# Fitting a nanobody to the ribonuclease P protein

How does a binder cover greasy side chains when they lie among charged ones? On this face of the ribonuclease P protein component from Gammaproteobacteria, phenylalanines and leucines sit close to lysines and arginines. A binder has to shield the nonpolar groups from water while leaving the charges either solvated or paired.

Target sequence: MPDLAFRRQSRLLKPAEFKRVFDNTALRGSTADLLVLAAPNEQDQPRIGFVLAKKQIKRAVDRNRVKRLIRESFRAHQHDIAALDLVILARSGITGLDNQQIREMIDALWFRLKQPHGRQANGNRNKRRQTGR

Starting nanobody (VHH): QVQLQESGGGLVQPGGSLRLSCAASGSVDDIQVYGWYRQPPGKQREWVATILIDDSTYYADSVKGRFAISRDNAKNTVYLQMNDLKPEDTAVYYCNAITFGPTSWGQGTQVTVSS

Predicted structure:
Amino acid sequence: MPDLAFRRQSRLLKPAEFKRVFDNTALRGSTADLLVLAAPNEQDQPRIGFVLAKKQIKRAVDRNRVKRLIRESFRAHQHDIAALDLVILARSGITGLDNQQIREMIDALWFRLKQPHGRQANGNRNKRRQTGR
Amino acid sequence: QVQLQESGGGLVQPGGSLRLSCAASGSVDDIQVYGWYRQPPGKQREWVATILIDDSTYYADSVKGRFAISRDNAKNTVYLQMNDLKPEDTAVYYCNAITFGPTSWGQGTQVTVSS
Repeated sequence: MPDLAFRRQSRLLKPAEFKRVFDNTALRGSTADLLVLAAPNEQDQPRIGFVLAKKQIKRAVDRNRVKRLIRESFRAHQHDIAALDLVILARSGITGLDNQQIREMIDALWFRLKQPHGRQANGNRNKRRQTGR
Repeated sequence: QVQLQESGGGLVQPGGSLRLSCAASGSVDDIQVYGWYRQPPGKQREWVATILIDDSTYYADSVKGRFAISRDNAKNTVYLQMNDLKPEDTAVYYCNAITFGPTSWGQGTQVTVSS
């Protein structure tokens, strides 16, 4: 009955897995303090890895809080995310946010990753709808 | 905004070495990922190496063991040490910087490996 559990196979752990994201980055999404790089994978589920540098987020408790909140949101949305390998980066400003702010920030990133046109900044996506109707 | 300036390209004989530099200026504290890419004559740009803000490094298989990416935080500069150069390494080499805004690219530096 653990159907939304965050399982070990949902993690990027090995250097080769991170290399694949960098070699094959197809999508990216960003907010003020979070950046997601994404590459298609050959799995039937998304996977997530973190680069939370000590020089950006100095305290281990802060790095662990950020990871926990993002993993919780990922777990809740994993069935809506395509089969992508995701590398999550954060700047120091994220430590000044409360838990709800971080959840809202990462939830917004999941929405952007569902867009079919994630090759660059998303500025070009809205102009094909101008004559909508 | 981040500006990038590559340097260090040139003409070198097979088996030789070059060190490329990529100097970053502007909003350098926003940089999360540096990368080196190359565009061989008549081919698409291809990935070469990546260094993350935590100093983790990654390499394309074609250059692994011959090239080394590094950075100097005090100078905001990323390097690509290229050893045992081969004619197939001939390309324009670009660095990039991935931030929370648009990705920044340098203008490129030519590396030519010819006997």

All structures and outcomes here come from computer prediction, with nothing measured. Residues are numbered sequentially along each chain, not by an antibody scheme. Each variant makes one substitution in the binder and is compared with the running best, initially the starting nanobody.

## 1. Phe100Tyr

The binder's Phe100, in CDR3, lies against the target's Asp33, Leu34, Leu35, Ala90 and Arg91, and its backbone hydrogen-bonds to Ser30. Can I order Phe100Tyr without worrying about losing predicted binding?

No, binding likely drops. The variant cannot be placed reliably on the target, so its contacts are unknown. The added hydroxyl may be hard to accommodate where the ring fits closely.

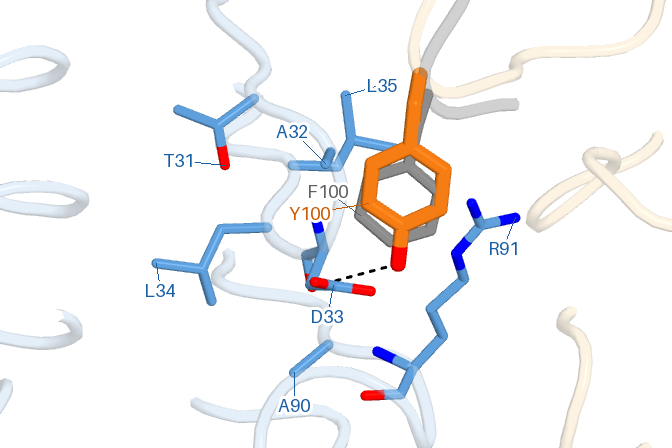
Phe100Tyr near the target's Asp33, Leu34, Leu35, Ala90 and Arg91, with the old side chain gray, the new one orange and target residues blue. These views use one predicted model apiece and draw its polar contacts as dashes; some don't hold up in repeat predictions, and the text doesn't count them.

## 2. Thr103Tyr

Thr103, further along CDR3, only grazes the target's Arg28. Is the Thr103Tyr variant predicted to bind worse than the running best?

Yes, far worse. No dependable arrangement of the complex emerges. A large ring may crowd Arg28 or disturb the neighboring loop, whose backbone binds that arginine.

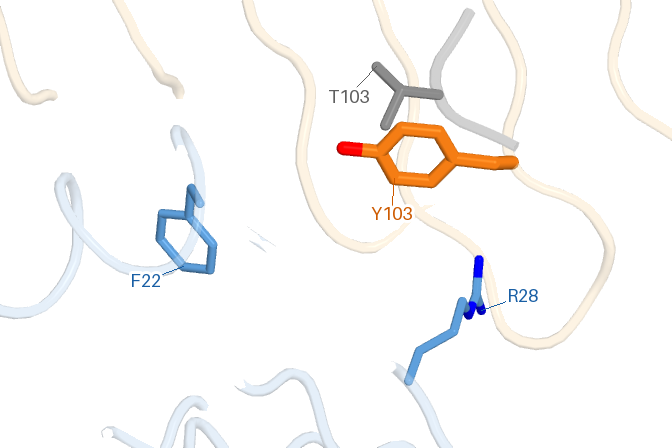
Thr103Tyr with the target's Phe22 and Arg28.

## 3. Asp30Asn

Asp30 in CDR1 forms a salt bridge with the target's Arg91. What happens to predicted affinity when Asp30Asn is introduced?

It falls, and the binder's position becomes uncertain. Asparagine keeps roughly the shape of aspartate but has no charge, which suggests that the attraction to Arg91 matters. The starting nanobody remains the running best.

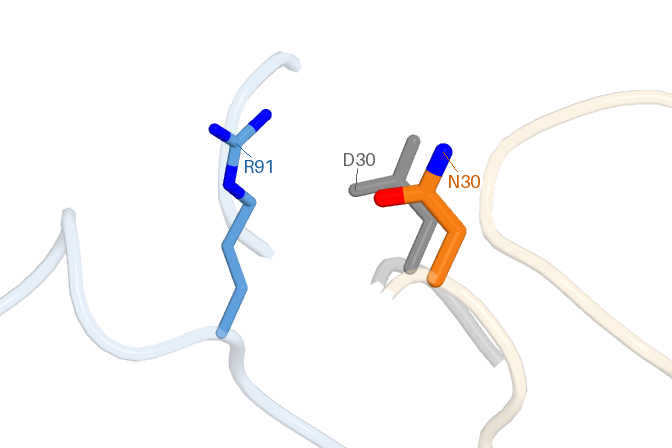
Asp30Asn with the target's Arg91.

## 4. Leu52Pro

Leu52 in CDR2 rests against Phe22 on the target's helix and Val51 in a target loop. Does Leu52Pro cost us anything in predicted binding?

No, it brings a large gain, and this variant becomes the running best. Pro52 keeps the contact with Phe22 and gives up Val51, so extra contact does not explain the result. Proline restricts the backbone and may hold CDR2 in a shape that suits the site.

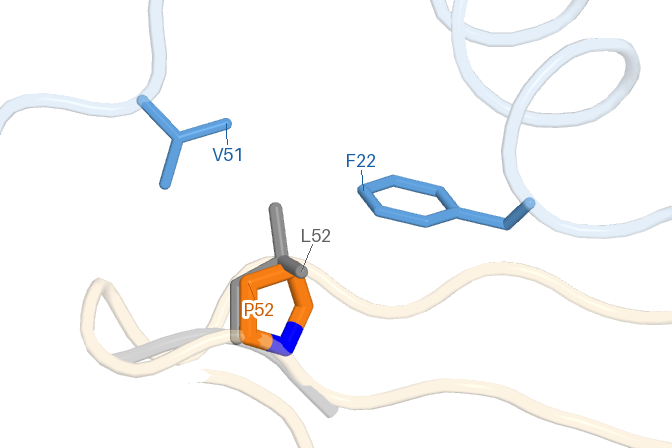
Leu52Pro with the target's Phe22 and Val51.

## 5. Thr103Val

In the design carrying Pro52, the binder's Thr103 hydrogen-bonds to the target's Arg28. Can I order Thr103Val and expect to keep binding?

Yes, binding should improve, and Val103 is carried forward. Valine trades the hydrogen bond for nonpolar contact with Arg28. It is about the size of threonine, and arginine has a hydrocarbon stretch to lean on. Given the tyrosine result, this position seems to prefer something compact and to need no hydroxyl.

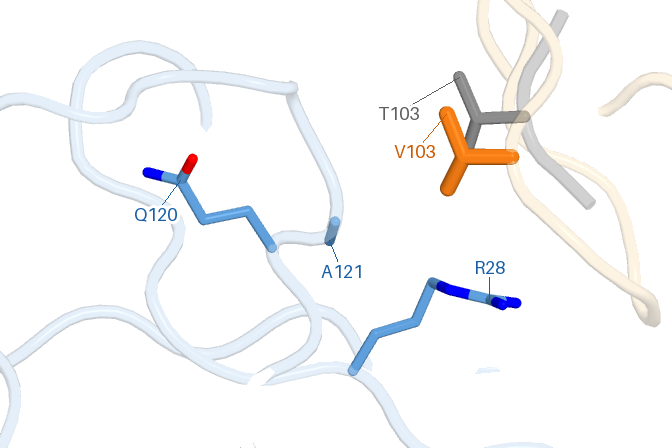
Thr103Val with the target's Arg28, Gln120 and Ala121.

## 6. Gln32Asn

Gln32 in CDR1 sits against Leu35 on a target strand. Is the Gln32Asn variant expected to bind worse than the running best?

Yes, much worse. Asn32 still meets Leu35 and also touches Leu89, while the binder's Phe100 loses a contact with the target's Ala32. These changes do not clearly explain so large a drop. Possibly the shorter side chain puts its polar amide in an awkward spot among the leucines.

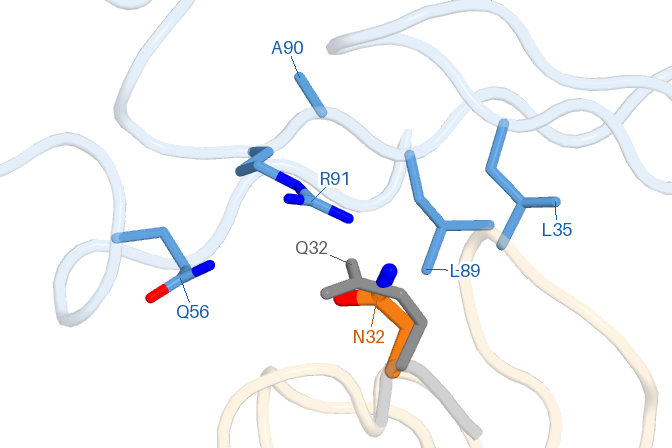
Gln32Asn with the target's Leu35, Gln56, Leu89, Ala90 and Arg91.

## 7. Asp54Met

Asp54 in CDR2 lies against the target's Val51 and Ala53. What happens to computed affinity when Asp54Met is introduced?

It falls sharply, and the model finds no trustworthy placement. Although those neighbors are nonpolar, a longer, greasier side chain does not help. Aspartate may support the CDR2 turn, or its charge may suit this generally basic region.

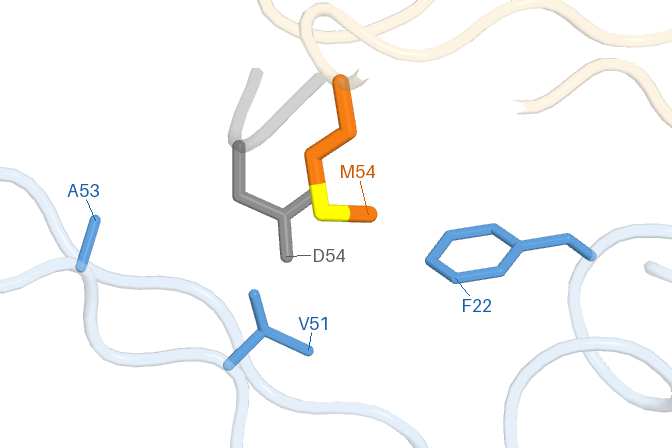
Asp54Met with the target's Phe22, Val51 and Ala53.

## 8. Thr99Asp

Thr99 in CDR3 makes a backbone hydrogen bond to the target's Arg28. Does Thr99Asp cost us any modelled binding?

No, it gains binding, and Asp99 joins Pro52 and Val103 in the running best. The hydrogen bond is gone, and Asp99 only brushes Arg28 and Leu35. The binder's Ile98 now reaches Leu35, while Phe100 loses its contact with the target's Ala32. No salt bridge appears, so the gain may reflect a resettled loop or longer-range attraction to the positive surface.

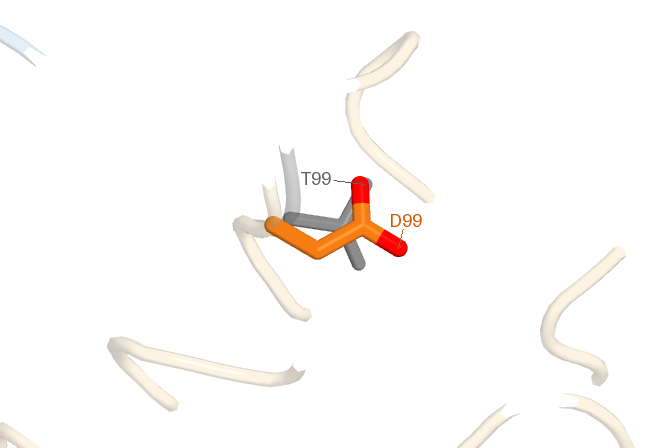
Thr99Asp, with no target residue close enough to be drawn.

## 9. Tyr58Phe

Tyr58 in CDR2 lies along the target's helix, touching Pro15, Phe18, Lys19 and Phe22. Can I order Tyr58Phe without worrying about predicted binding?

No, binding likely drops. Phe58 touches the same residues, so the contacts offer no explanation. The hydroxyl evidently contributes something, perhaps by suiting the watery edge of the interface or helping to orient the ring.

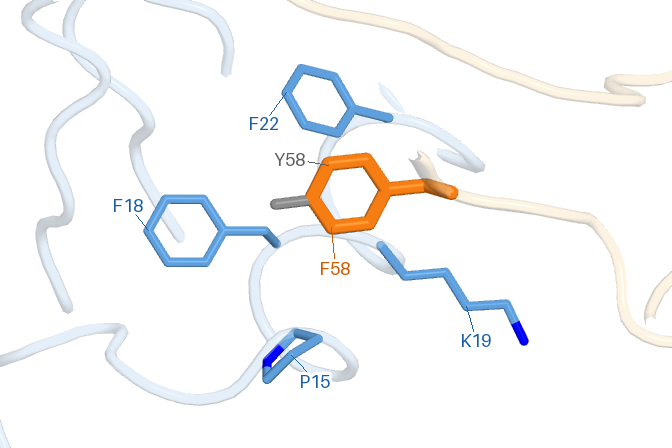
Tyr58Phe with the target's Pro15, Phe18, Lys19 and Phe22, the old binder laid onto the new pose.

## 10. Thr50Pro

Thr50, at the start of CDR2, touches the target's Phe22. Is the Thr50Pro variant predicted to bind worse than the running best?

Yes, far worse, with no reliable binding geometry. This position usually belongs to a beta strand in nanobodies. Proline lacks a backbone NH for strand pairing, so it may distort the base of the loop in a way that it does not at position 52.

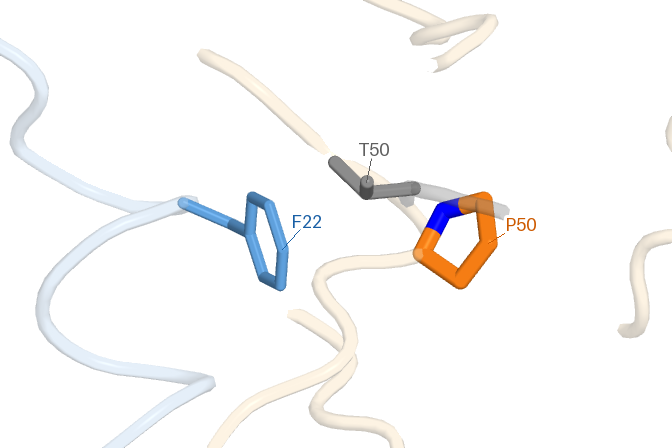
Thr50Pro with the target's Phe22, the variant laid onto the earlier design's pose.

## 11. Tyr58Lys

The running best retains Tyr58 against the target's Pro15, Phe18, Lys19 and Phe22. What happens to predicted affinity when Tyr58Lys is introduced?

It falls steeply, and the model cannot settle on a bound position. Lysine offers no flat ring to cover the helix, and it would probably bring a positive charge close to the target's Lys19.

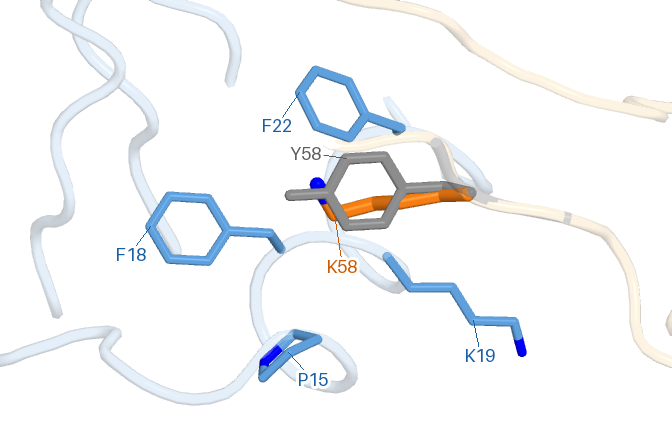
Tyr58Lys with the target's Pro15, Phe18, Lys19 and Phe22, the variant laid onto the earlier design's pose.

## 12. Tyr58Val

Valine is a small, uncharged alternative to the same tyrosine on the target's helix. Does Tyr58Val cost us anything in computed binding?

Yes, a great deal is lost. Val58 only skims Pro15 and Phe22 and no longer reaches Phe18 or Lys19. The binder's Trp47 also loses contact with Phe22, and Ile98 with Leu35. Taken together, the substitutions here suggest that the aromatic ring matters most and the hydroxyl adds to it.

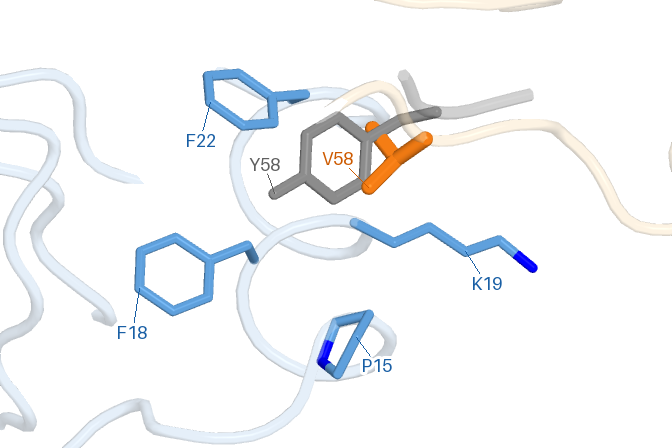
Tyr58Val with the target's Pro15, Phe18, Lys19 and Phe22.

## 13. Asp54His

The binder's Asp54 still sits beside the target's Val51 and Ala53. Can I order Asp54His and expect binding to hold?

No, binding likely drops a long way. His54 keeps contact with Val51 but loses Ala53. Histidine and methionine are both larger than aspartate and both lack its negative charge, so size, charge or both could be responsible.

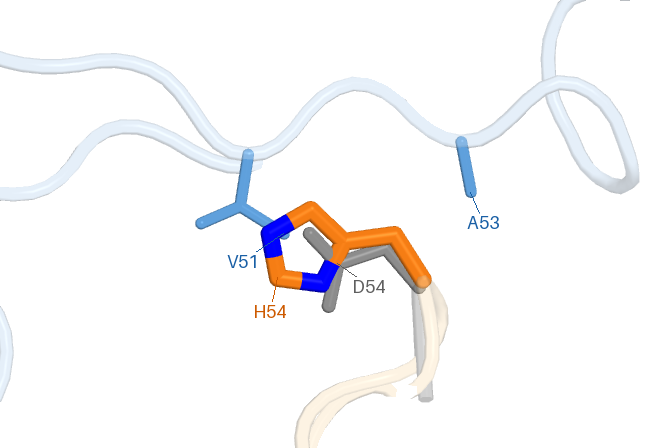
Asp54His with the target's Val51 and Ala53.

## 14. Pro102Tyr

Pro102 in CDR3 makes only glancing contact with the target's Arg28. Is the Pro102Tyr variant expected to bind worse than the running best?

Yes, worse. Tyr102 is just as marginal a contact, and the binder's neighboring Gly101 loses its backbone hydrogen bond to Arg28. Proline probably helps by keeping the loop in shape for that bond.

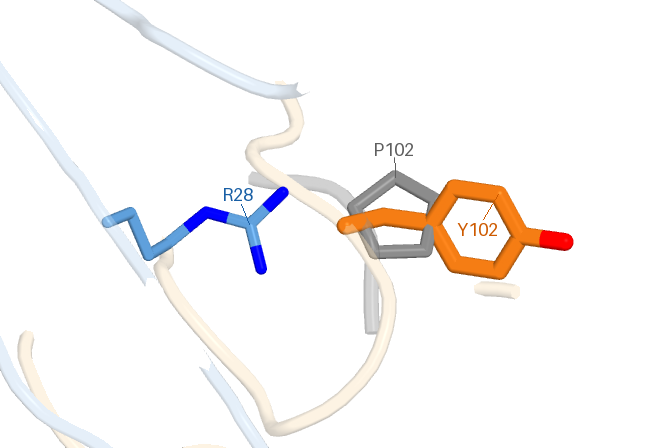
Pro102Tyr with the target's Arg28.

## 15. Tyr59Phe

Tyr59 in CDR2 has only slight contact with the target's Lys19. What happens to modelled affinity when Tyr59Phe is introduced?

It holds about steady, and the running best keeps Tyr59. Phe59 meets Lys19 just as lightly. Unlike its neighbor at position 58, this hydroxyl seems dispensable, probably because the residue is peripheral to the interface.

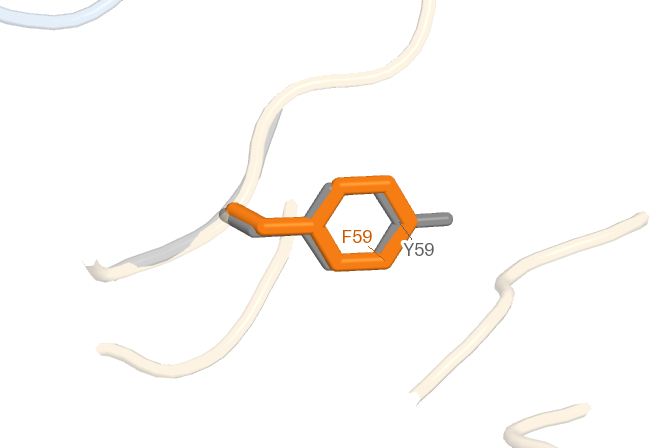
Tyr59Phe, with no target residue close enough to be drawn.

## 16. Phe100Lys

The binder's Phe100 now lies against the target's Asp33, Leu34, Leu35 and Arg91, with its backbone still bonded to Ser30. Does Phe100Lys cost us any predicted binding?

Yes, the loss is large, and no credible placement is found. Lysine might in principle pair with Asp33, but it would also put charge beside the leucines and Arg91. As with tyrosine, the likely lesson is that this spot prefers a wholly nonpolar ring.

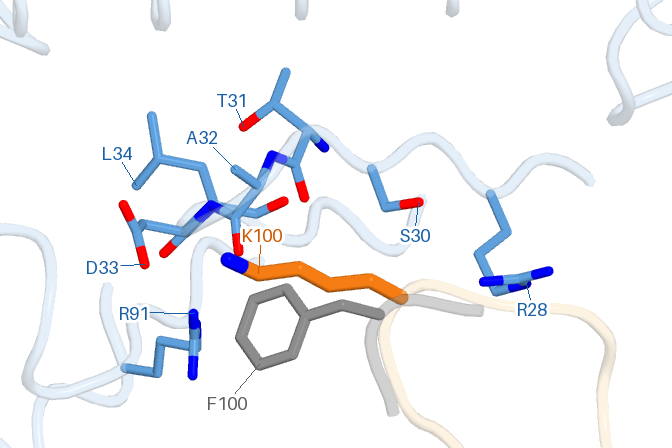
Phe100Lys with the target's Arg28, Ser30, Asp33, Leu34 and Arg91, the variant laid onto the earlier design's pose.

## The resulting design

The overall best carries Leu52Pro, Thr103Val and Thr99Asp. It is predicted to bind far better than the starting nanobody, and its interface is modelled with confidence.

Final sequence: QVQLQESGGGLVQPGGSLRLSCAASGSVDDIQVYGWYRQPPGKQREWVATIPIDDSTYYADSVKGRFAISRDNAKNTVYLQMNDLKPEDTAVYYCNAIDFGPVSWGQGTQVTVSS

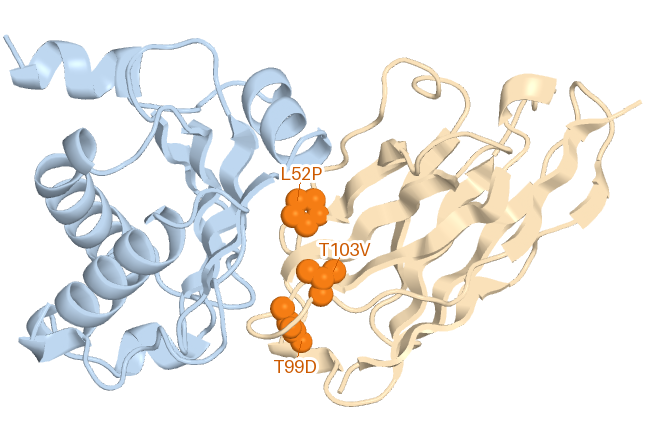
The whole final complex, with the target pale blue, the binder pale orange and the side chains that differ from the start as orange spheres.

## What this target wants

The predictions favor an aromatic side chain on each of two nonpolar patches. On the target's helix, the binder's Tyr58 covers Pro15, Phe18, Lys19 and Phe22, while Val33, Trp47, Thr50 and Pro52 also gather around Phe22. By the target's Leu34 and Leu35, position 100 does best as phenylalanine, with Gln32 and Ile98 adding contact to Leu35.

Around these patches, the predictions favor aspartate at binder position 30, where it pairs with the target's Arg91, and at positions 54 and 99, where the reason is less certain. The binder's Asp61 pairs with the target's Lys19, and its Arg71 lies near the like-charged Lys55, but neither position is tested. Near the target's Arg28, a compact valine at 103 is preferred. Prolines at 52 and 102 probably help by shaping their loops, and position 59 accepts either tyrosine or phenylalanine.

The modelled results argue against lysine in place of either key aromatic, removing the ring or hydroxyl at 58, and adding a hydroxyl at 100. They also disfavor neutralizing Asp30, shortening Gln32, proline at 50, larger residues at 54, and tyrosine at 102 or 103.